Student: How can a small helical protein cover a sheet where greasy and aromatic side chains lie among charged ones? Burying the former must not strand the latter without water or a partner. The target is a glyoxalase/fosfomycin resistance/dioxygenase domain-containing protein from seed plants.

Target sequence: MRRRLCGLVLDLRVLLCASSSRRQAERWRPRMAAGAATATLRWVLQLHRDVPRAARFYAEGLDFSVNVCTLRWAELQSGPLKLALMHTNDSNIASQRVYSSMLSFTVPDINSTVSKLMALGAELDGPIKYEIHGKVAALRCIDGHMLGLYEPA

Starting 70-residue minibinder: GSKKLYKEMTEEELMAEWAEFEREMDEEERRLRAAGDEEGLRELYKTMPLTFHMMTYGLEKIRERRRAEQ

Co-folded model of the target and the binder:
């Protein structure tokens, strides 16, 4: 029973076995994460009209703990998952021009990560910014979703 | 040095920087909306999460250090 959860038959790739996309995906084999020198997910971002209200919704409704909450930003946590909430005005929630979701990652080497992601079809969305606190970049993945990267100083 | 990294601040110092950043973002957003500057608004919403990533990483490190010091 428990081996089924680790088996390739039960993962999302089952639906791809009948197509040529599946053949290409099956030649690619994901590597197991090897250690601390890898990219780590920081949070998933949601835009909300009322950040404190949304934070309460998740905290009371889904038992998230609240690491920080202001009028513009909240970071919530459920086990290893961090959920970020950022304020937006009502008119922007339906807009395709506003990032409605975002994954962000802390990385050991932003230049190497950007190069790899661009080779995989991402587009750098503006320059890599060099800050006193580290380096940051925004990218669009191959379907236009925003990715954020941070290399700490 | 002349400037502290977020992770080198106290939590109170970082939250003061955070409040100033948010005040600046409120003002900038108002200005861009009044000007009808959709490209500027898109840029603002792209860059704000990057700054919040830096600040929340710093906050996490401050809190880790405090726990280690007891």

Tutor: The binder lays its second helix across that sheet, while its first helix and opening loop reach the edges. All structures and changes in binding here are computed predictions, with no measurement to confirm them. Each candidate is compared with the reference, the best design so far.

Student: What comes of L to R at position 50 and E to L at position 60, both in helix 2?

Tutor: The candidate ranks lower, with no reliable structure. In the reference, L50 rests against target V136 and A137, and E60 pairs with target R42 and K82. Either putting charge on a nonpolar patch or removing those salt bridges could be responsible.

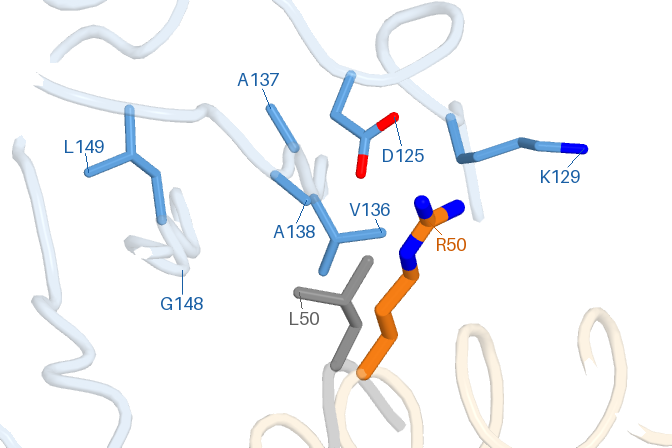
L to R at position 50 near target V136 and A137, with the old side chain gray, the new one orange and target residues blue. Throughout, dashed lines are the polar contacts of just the one model drawn; the text goes by what most predictions agree on, which may be fewer bonds.

Student: And R to H at position 42, K to L at position 46 and L to P at position 59, along that helix?

Tutor: These swaps are computed to be unfavorable, and the binder's placement is uncertain. Binder R42 has no steady partner to lose, but leucine cannot keep K46's salt bridge to target D125, and proline may distort the helix where L59 meets target V68.

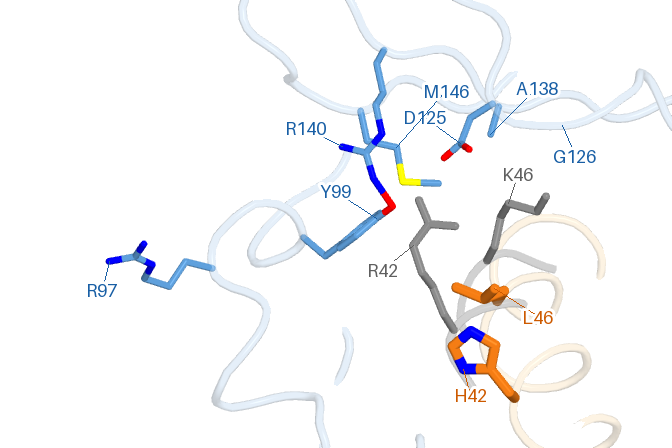
K to L at position 46 and R to H at position 42, near target R97, D125 and R140.

Student: What about R to I at position 42 alone?

Tutor: It ranks higher and becomes the reference. Isoleucine lies against target R97, which also gains a salt bridge from binder E39. Removing a positive charge probably makes it easier for that arginine to approach.

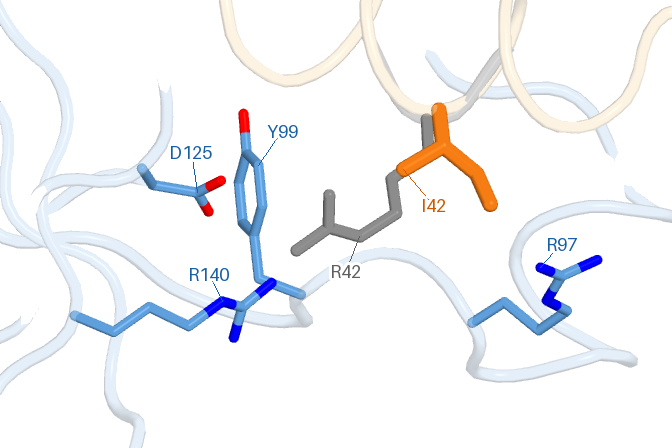
R to I at position 42, near target R97 and Y99.

Student: Suppose I to R at position 42 comes with P to V at position 49, in the middle of helix 2.

Tutor: That candidate is less likely to bind, by the model. The arginine pairs with target D125 but sits near positive R140, and the binder's salt bridges to target R97 disappear. Valine keeps proline's contacts with target L45, M86 and M102 but misses W73. Undoing the previous gain may be explanation enough.

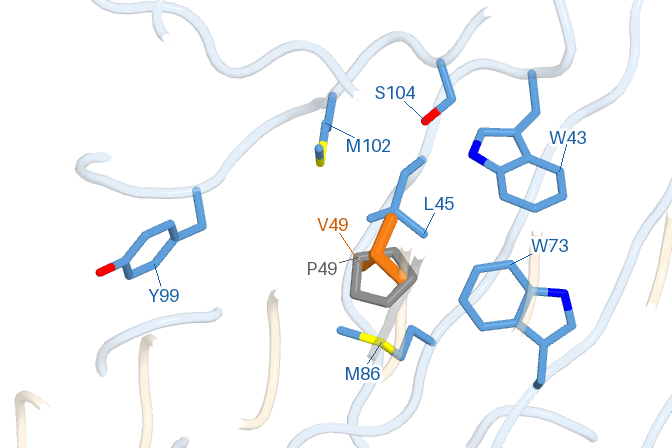
P to V at position 49, near target L45, W73, M86 and M102.

Student: A turn further along, how do F to Y at position 52 and H to M at position 53 fare?

Tutor: They are computed to be favorable, and both carry forward. Tyrosine meets target W73 and M86 as phenylalanine does. Methionine gives up histidine's hydrogen bonds to target S104 and T106 but reaches V136, G148 and L149, still touching W43 and Y150. A flexible nonpolar chain plausibly fits this pocket better, though neither swap is isolated.

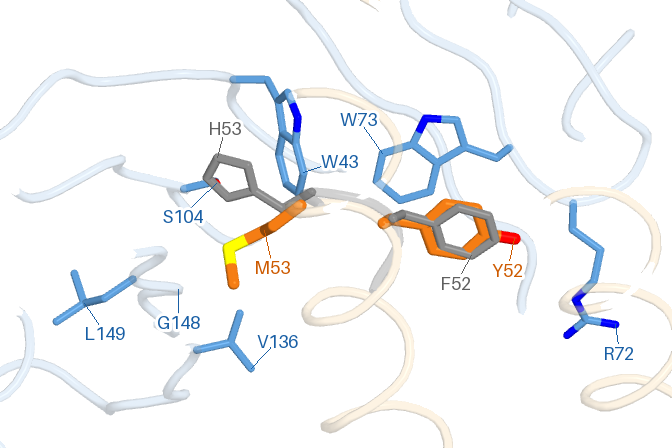
H to M at position 53 and F to Y at position 52, near target W43, W73 and V136.

Student: What does Y to M at position 45, also in helix 2, do?

Tutor: It ranks about level, so the reference stays. Methionine trades target N92 for V98 while keeping T88 and the hydrogen bond to Y99, which uses the binder's backbone and needs no ring.

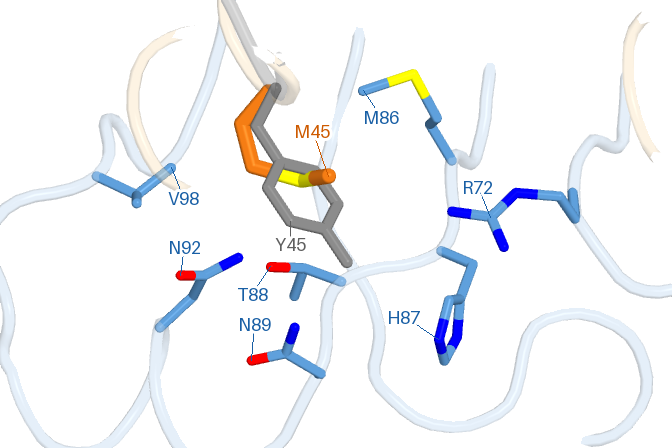
Y to M at position 45, near target T88, N92 and V98.

Student: And Y to M at position 45 together with P to I at position 49?

Tutor: This ranks far lower. Isoleucine adds target M146 to proline's contacts, but M45 shifts to target L47 and loses its bond to Y99, while binder E39 and I42 leave target R97. Since the methionine alone is neutral, the branched isoleucine is implicated, perhaps by changing how the helix sits.

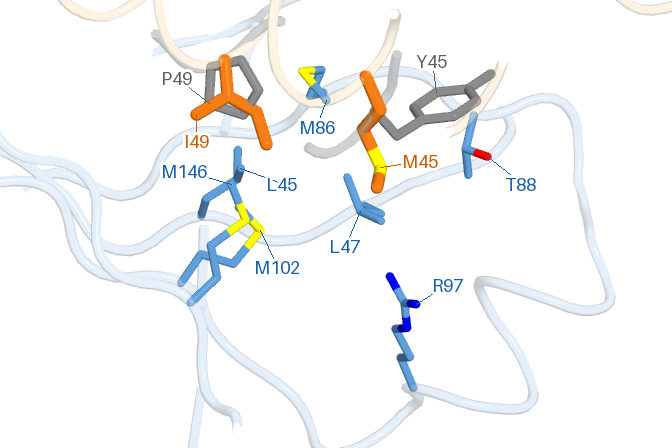
P to I at position 49 and Y to M at position 45, near target L47, M86 and M146.

Student: What about M to Q at position 15 and W to R at position 18, in helix 1, plus L to F at position 50?

Tutor: Binding is much less likely, by the model, and no dependable arrangement emerges. In the reference, M15 grazes target V68, W18 covers V68 and W73, and L50 meets target K129, V136 and A138. Polar replacements may lose that cover, and phenylalanine may crowd its site.

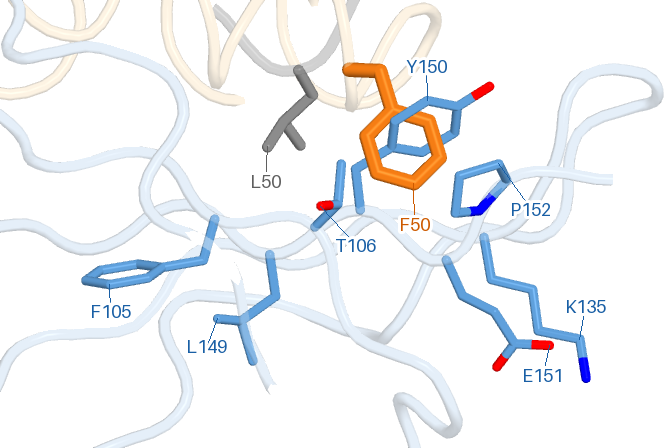
L to F at position 50, laid onto the earlier design's pose, with target K135, L149 and Y150.

Student: How about L to A at position 5 in the loop, with Y to M at position 45 and Y to H at position 57 in helix 2?

Tutor: The set ranks higher and is the new reference. A5 leaves target A153 and brushes I132 and H133, M45 again reaches target V98, and H57 keeps target Y150 and P152 but loses T106. Binder E38 gains a salt bridge to target R97. Methionine alone is neutral, so the gain presumably involves the other swaps or the combination.

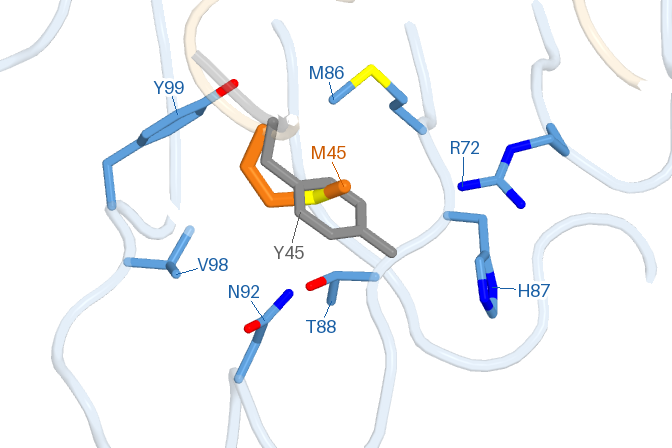
Y to M at position 45, near target T88, V98 and Y99.

Student: What follows from M to R at position 48 and M to F at position 53, both in helix 2?

Tutor: They are computed to be strongly unfavorable. R48 keeps target M86 and adds a hydrogen bond to the H87 backbone, but F53 loses target V136, L149 and the backbone bond to target R42. Binder E29 also parts from target R72. The rigid ring may fit poorly, though the new charge could contribute.

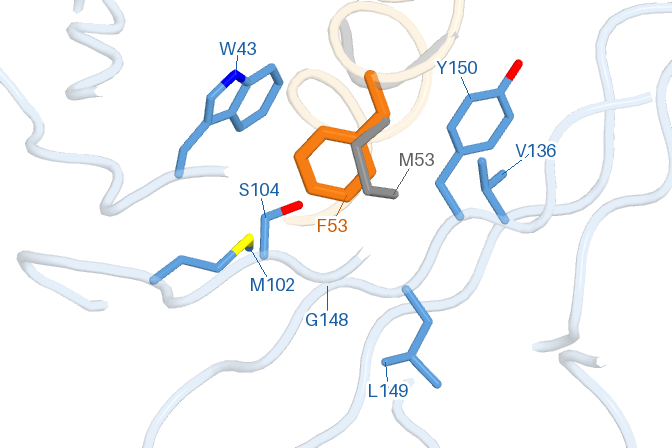
M to F at position 53, near target W43, V136 and Y150.

Student: And G to P at position 1 in the loop, R to L at position 33 in helix 1 and T to G at position 56 in helix 2?

Tutor: This candidate is more likely to bind, by the model, and takes over as reference. Position 1 has no steady partner either way, L33 loses a hydrogen bond to target S91, and G56 loses those to target R42 and W43. Meanwhile, binder M25 reaches target R72 and binder M45 reaches target M86. Smaller side chains might let the helices settle, but the contacts do not clearly explain the gain.

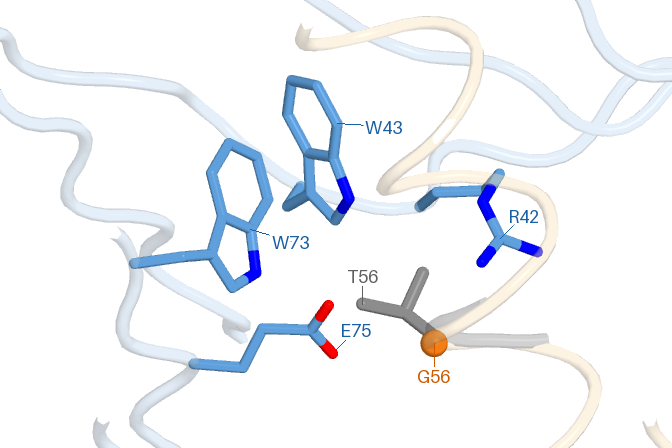
T to G at position 56, near target R42, W43 and E75.

Student: What of K to R at position 3 in the loop, E to P at position 22 in helix 1 and E to N at position 38 in helix 2?

Tutor: They rank far lower. Position 3 still only skims target I132. Proline loses the hydrogen bond to target T70 and may bend helix 1, whose M25 and E29 leave target R72. Neither N38 nor E39 now pairs with target R97, so the binder's hold on both arginines appears to suffer.

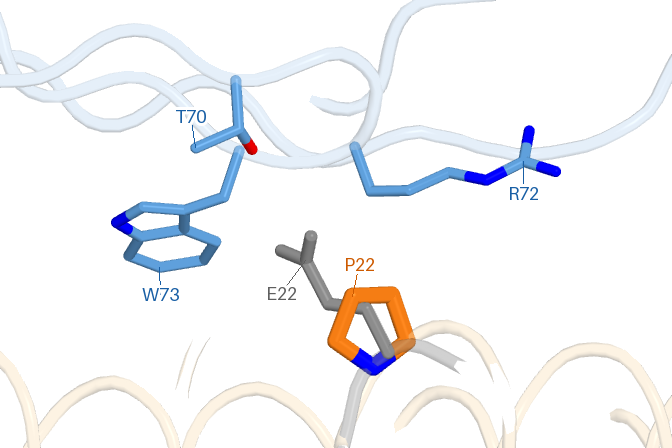
E to P at position 22, near target T70 and R72.

Student: Then E to M at position 22, L to Y at position 33 and L to Y at position 59?

Tutor: The combination is computed to be very unfavorable, without a trustworthy structure. Methionine cannot reproduce E22's hydrogen bond to target T70. The tyrosines add bulk where the leucines approach target N89 and V68, but any crowding is conjecture.

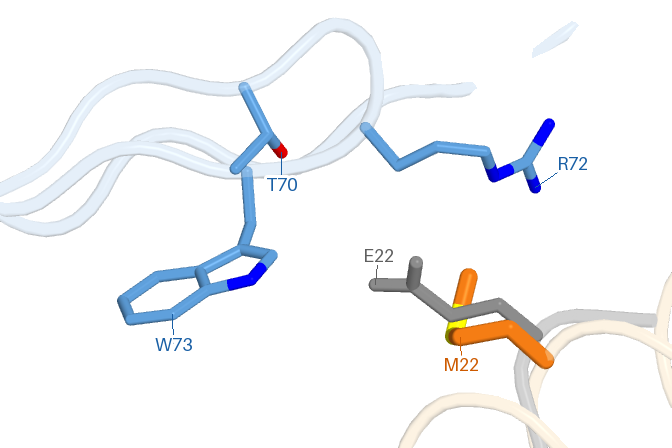
E to M at position 22, near target T70, R72 and W73.

Student: How do I to K at position 42, M to F at position 45 and M to E at position 53 compare?

Tutor: By the model, this candidate is far less likely to bind. K42 brings positive charge against target R97, which loses binder E39, and F45 gives up target L47 and M86 for N92. E53 pairs with target R42 and hydrogen-bonds to W43 and S104, yet abandons V136, G148 and L149. Those polar bonds may not repay the cost of stripping water from a carboxylate.

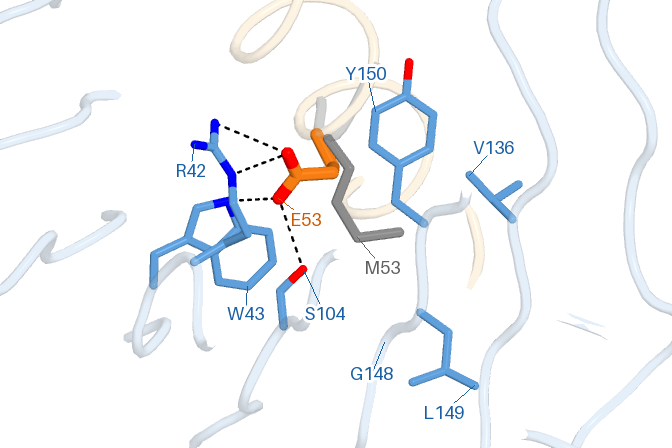
M to E at position 53, near target R42, W43 and S104.

Student: What about E to Y at position 29 in helix 1, with M to D at position 53 and E to W at position 60?

Tutor: It ranks much lower, and the binder cannot be placed with confidence. The aromatics remove the charges that pair with target R72 and K82, while aspartate offers a short, charged group to methionine's largely nonpolar pocket. Any of these could matter.

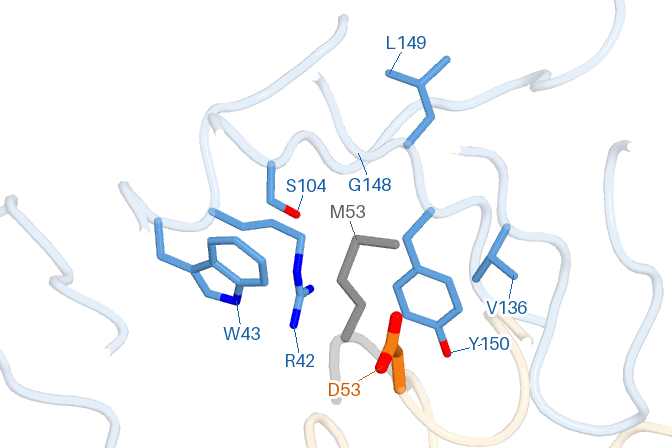
M to D at position 53, laid onto the earlier design's pose, with target W43, V136 and Y150.

Student: And K to V at position 3, E to D at position 29 and, in helix 2, M to R at position 54?

Tutor: Together they are computed to be unfavorable. V3 touches target I132 more fully, while the shorter D29 keeps target R72 but loses N89. R54 forms a salt bridge with target E131 at the expense of V136. The new contacts apparently fail to offset the lost ones.

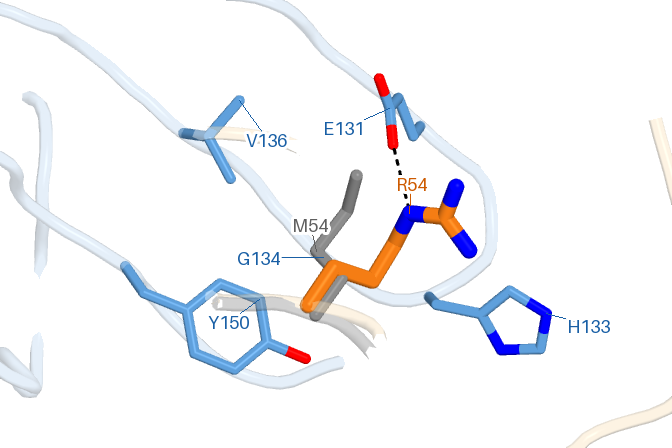
M to R at position 54, near target E131, V136 and Y150.

Student: What happens with A to P at position 5, L to R at position 33 and I to R at position 42?

Tutor: The candidate ranks far below the reference. P5 settles against target I132, and R33 only grazes target N89. Position 42 moves from target R97 to V98, and binder E38 and E39 lose their salt bridges to R97. That fits the idea that positive charge here disfavors the pairing, although the other swaps may add to the drop.

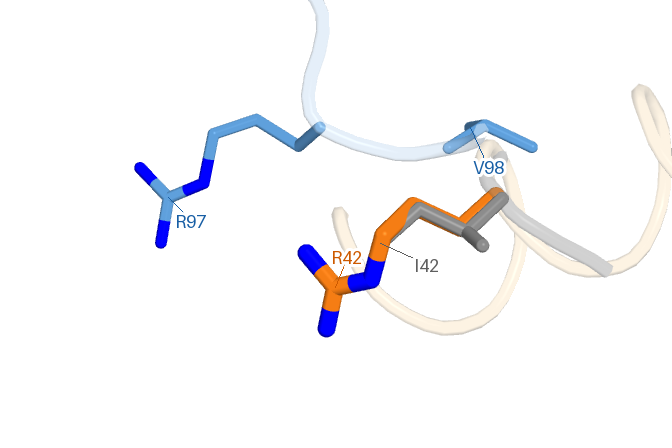
I to R at position 42, near target R97 and V98.

Student: How does K to N at position 46 do by itself?

Tutor: It makes binding much less likely, by the model. Lysine pairs with target D125, despite positive R140 nearby. The short, neutral asparagine makes only glancing contacts, and neighboring M45 loses target M86 and its bond to Y99. Lysine's charge and reach probably both count.

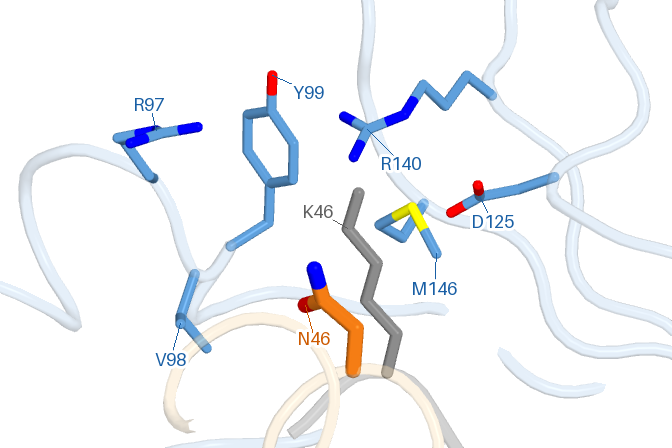
K to N at position 46, near target Y99, D125 and R140.

Student: And K to L at position 3 with L to V at position 59?

Tutor: That pair ranks lower. L3 makes fuller contact with target I132, but V59 hardly reaches target V68. The shorter chain at 59 is a plausible cause, though the swaps are not separated.

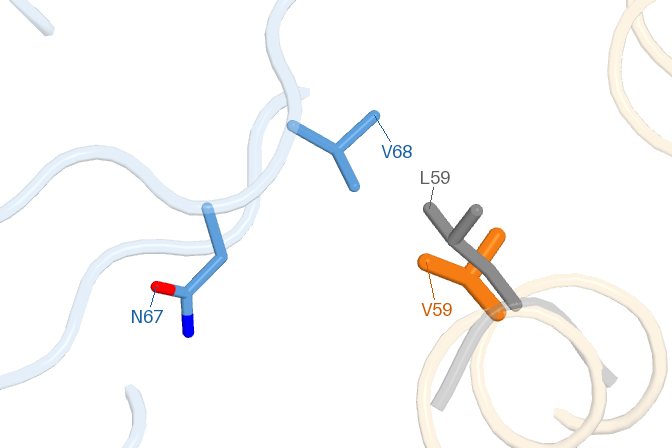
L to V at position 59, near target N67 and V68.

Student: Which design stands best overall?

Tutor: The one that introduces P1, L33 and G56, while inheriting A5, I42, M45, Y52, M53 and H57. It ranks far higher than the start, and its interface is predicted with confidence.

Final sequence: PSKKAYKEMTEEELMAEWAEFEREMDEEERRLLAAGDEEGLIELMKTMPLTYMMMGHGLEKIRERRRAEQ

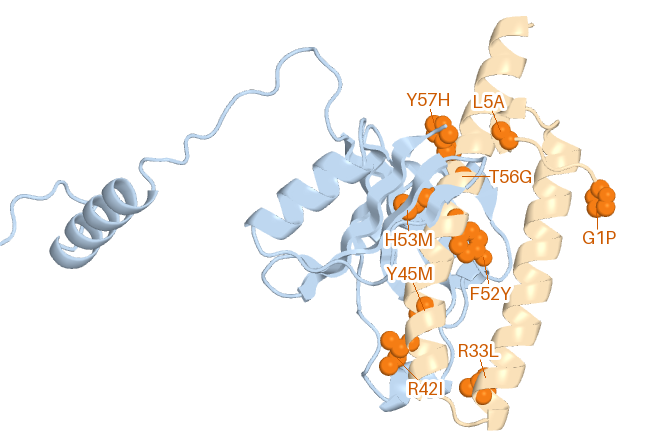
The final complex, with the target pale blue, the binder pale orange and side chains that differ from the start as orange spheres.

Student: So what does this target want from a binder?

Tutor: The predictions favor a largely nonpolar face on helix 2: flexible M53 among target W43, V136 and Y150, compact P49 against target M86 and M102, and L50 and M54 over target V136. Binder aromatics at 18 and 52 cover target W73, and L59 reaches target V68. Position 45 accepts tyrosine or methionine.

Around that face, they favor matched charges: binder K46 for target D125, acidic residues at 22, 26 and 29 around target T70 and R72, and nonpolar I42 with E38 and E39 for target R97. The evidence is cleanest for I42 and K46, where single swaps isolate the effect.

They argue against positive charge at 42 and a short neutral residue at 46. More tentatively, since the swaps come in groups, they disfavor branched residues at 49, an acid or phenylalanine at 53, proline at 22 or 59, and gaining a salt bridge at the cost of nonpolar contact in the center.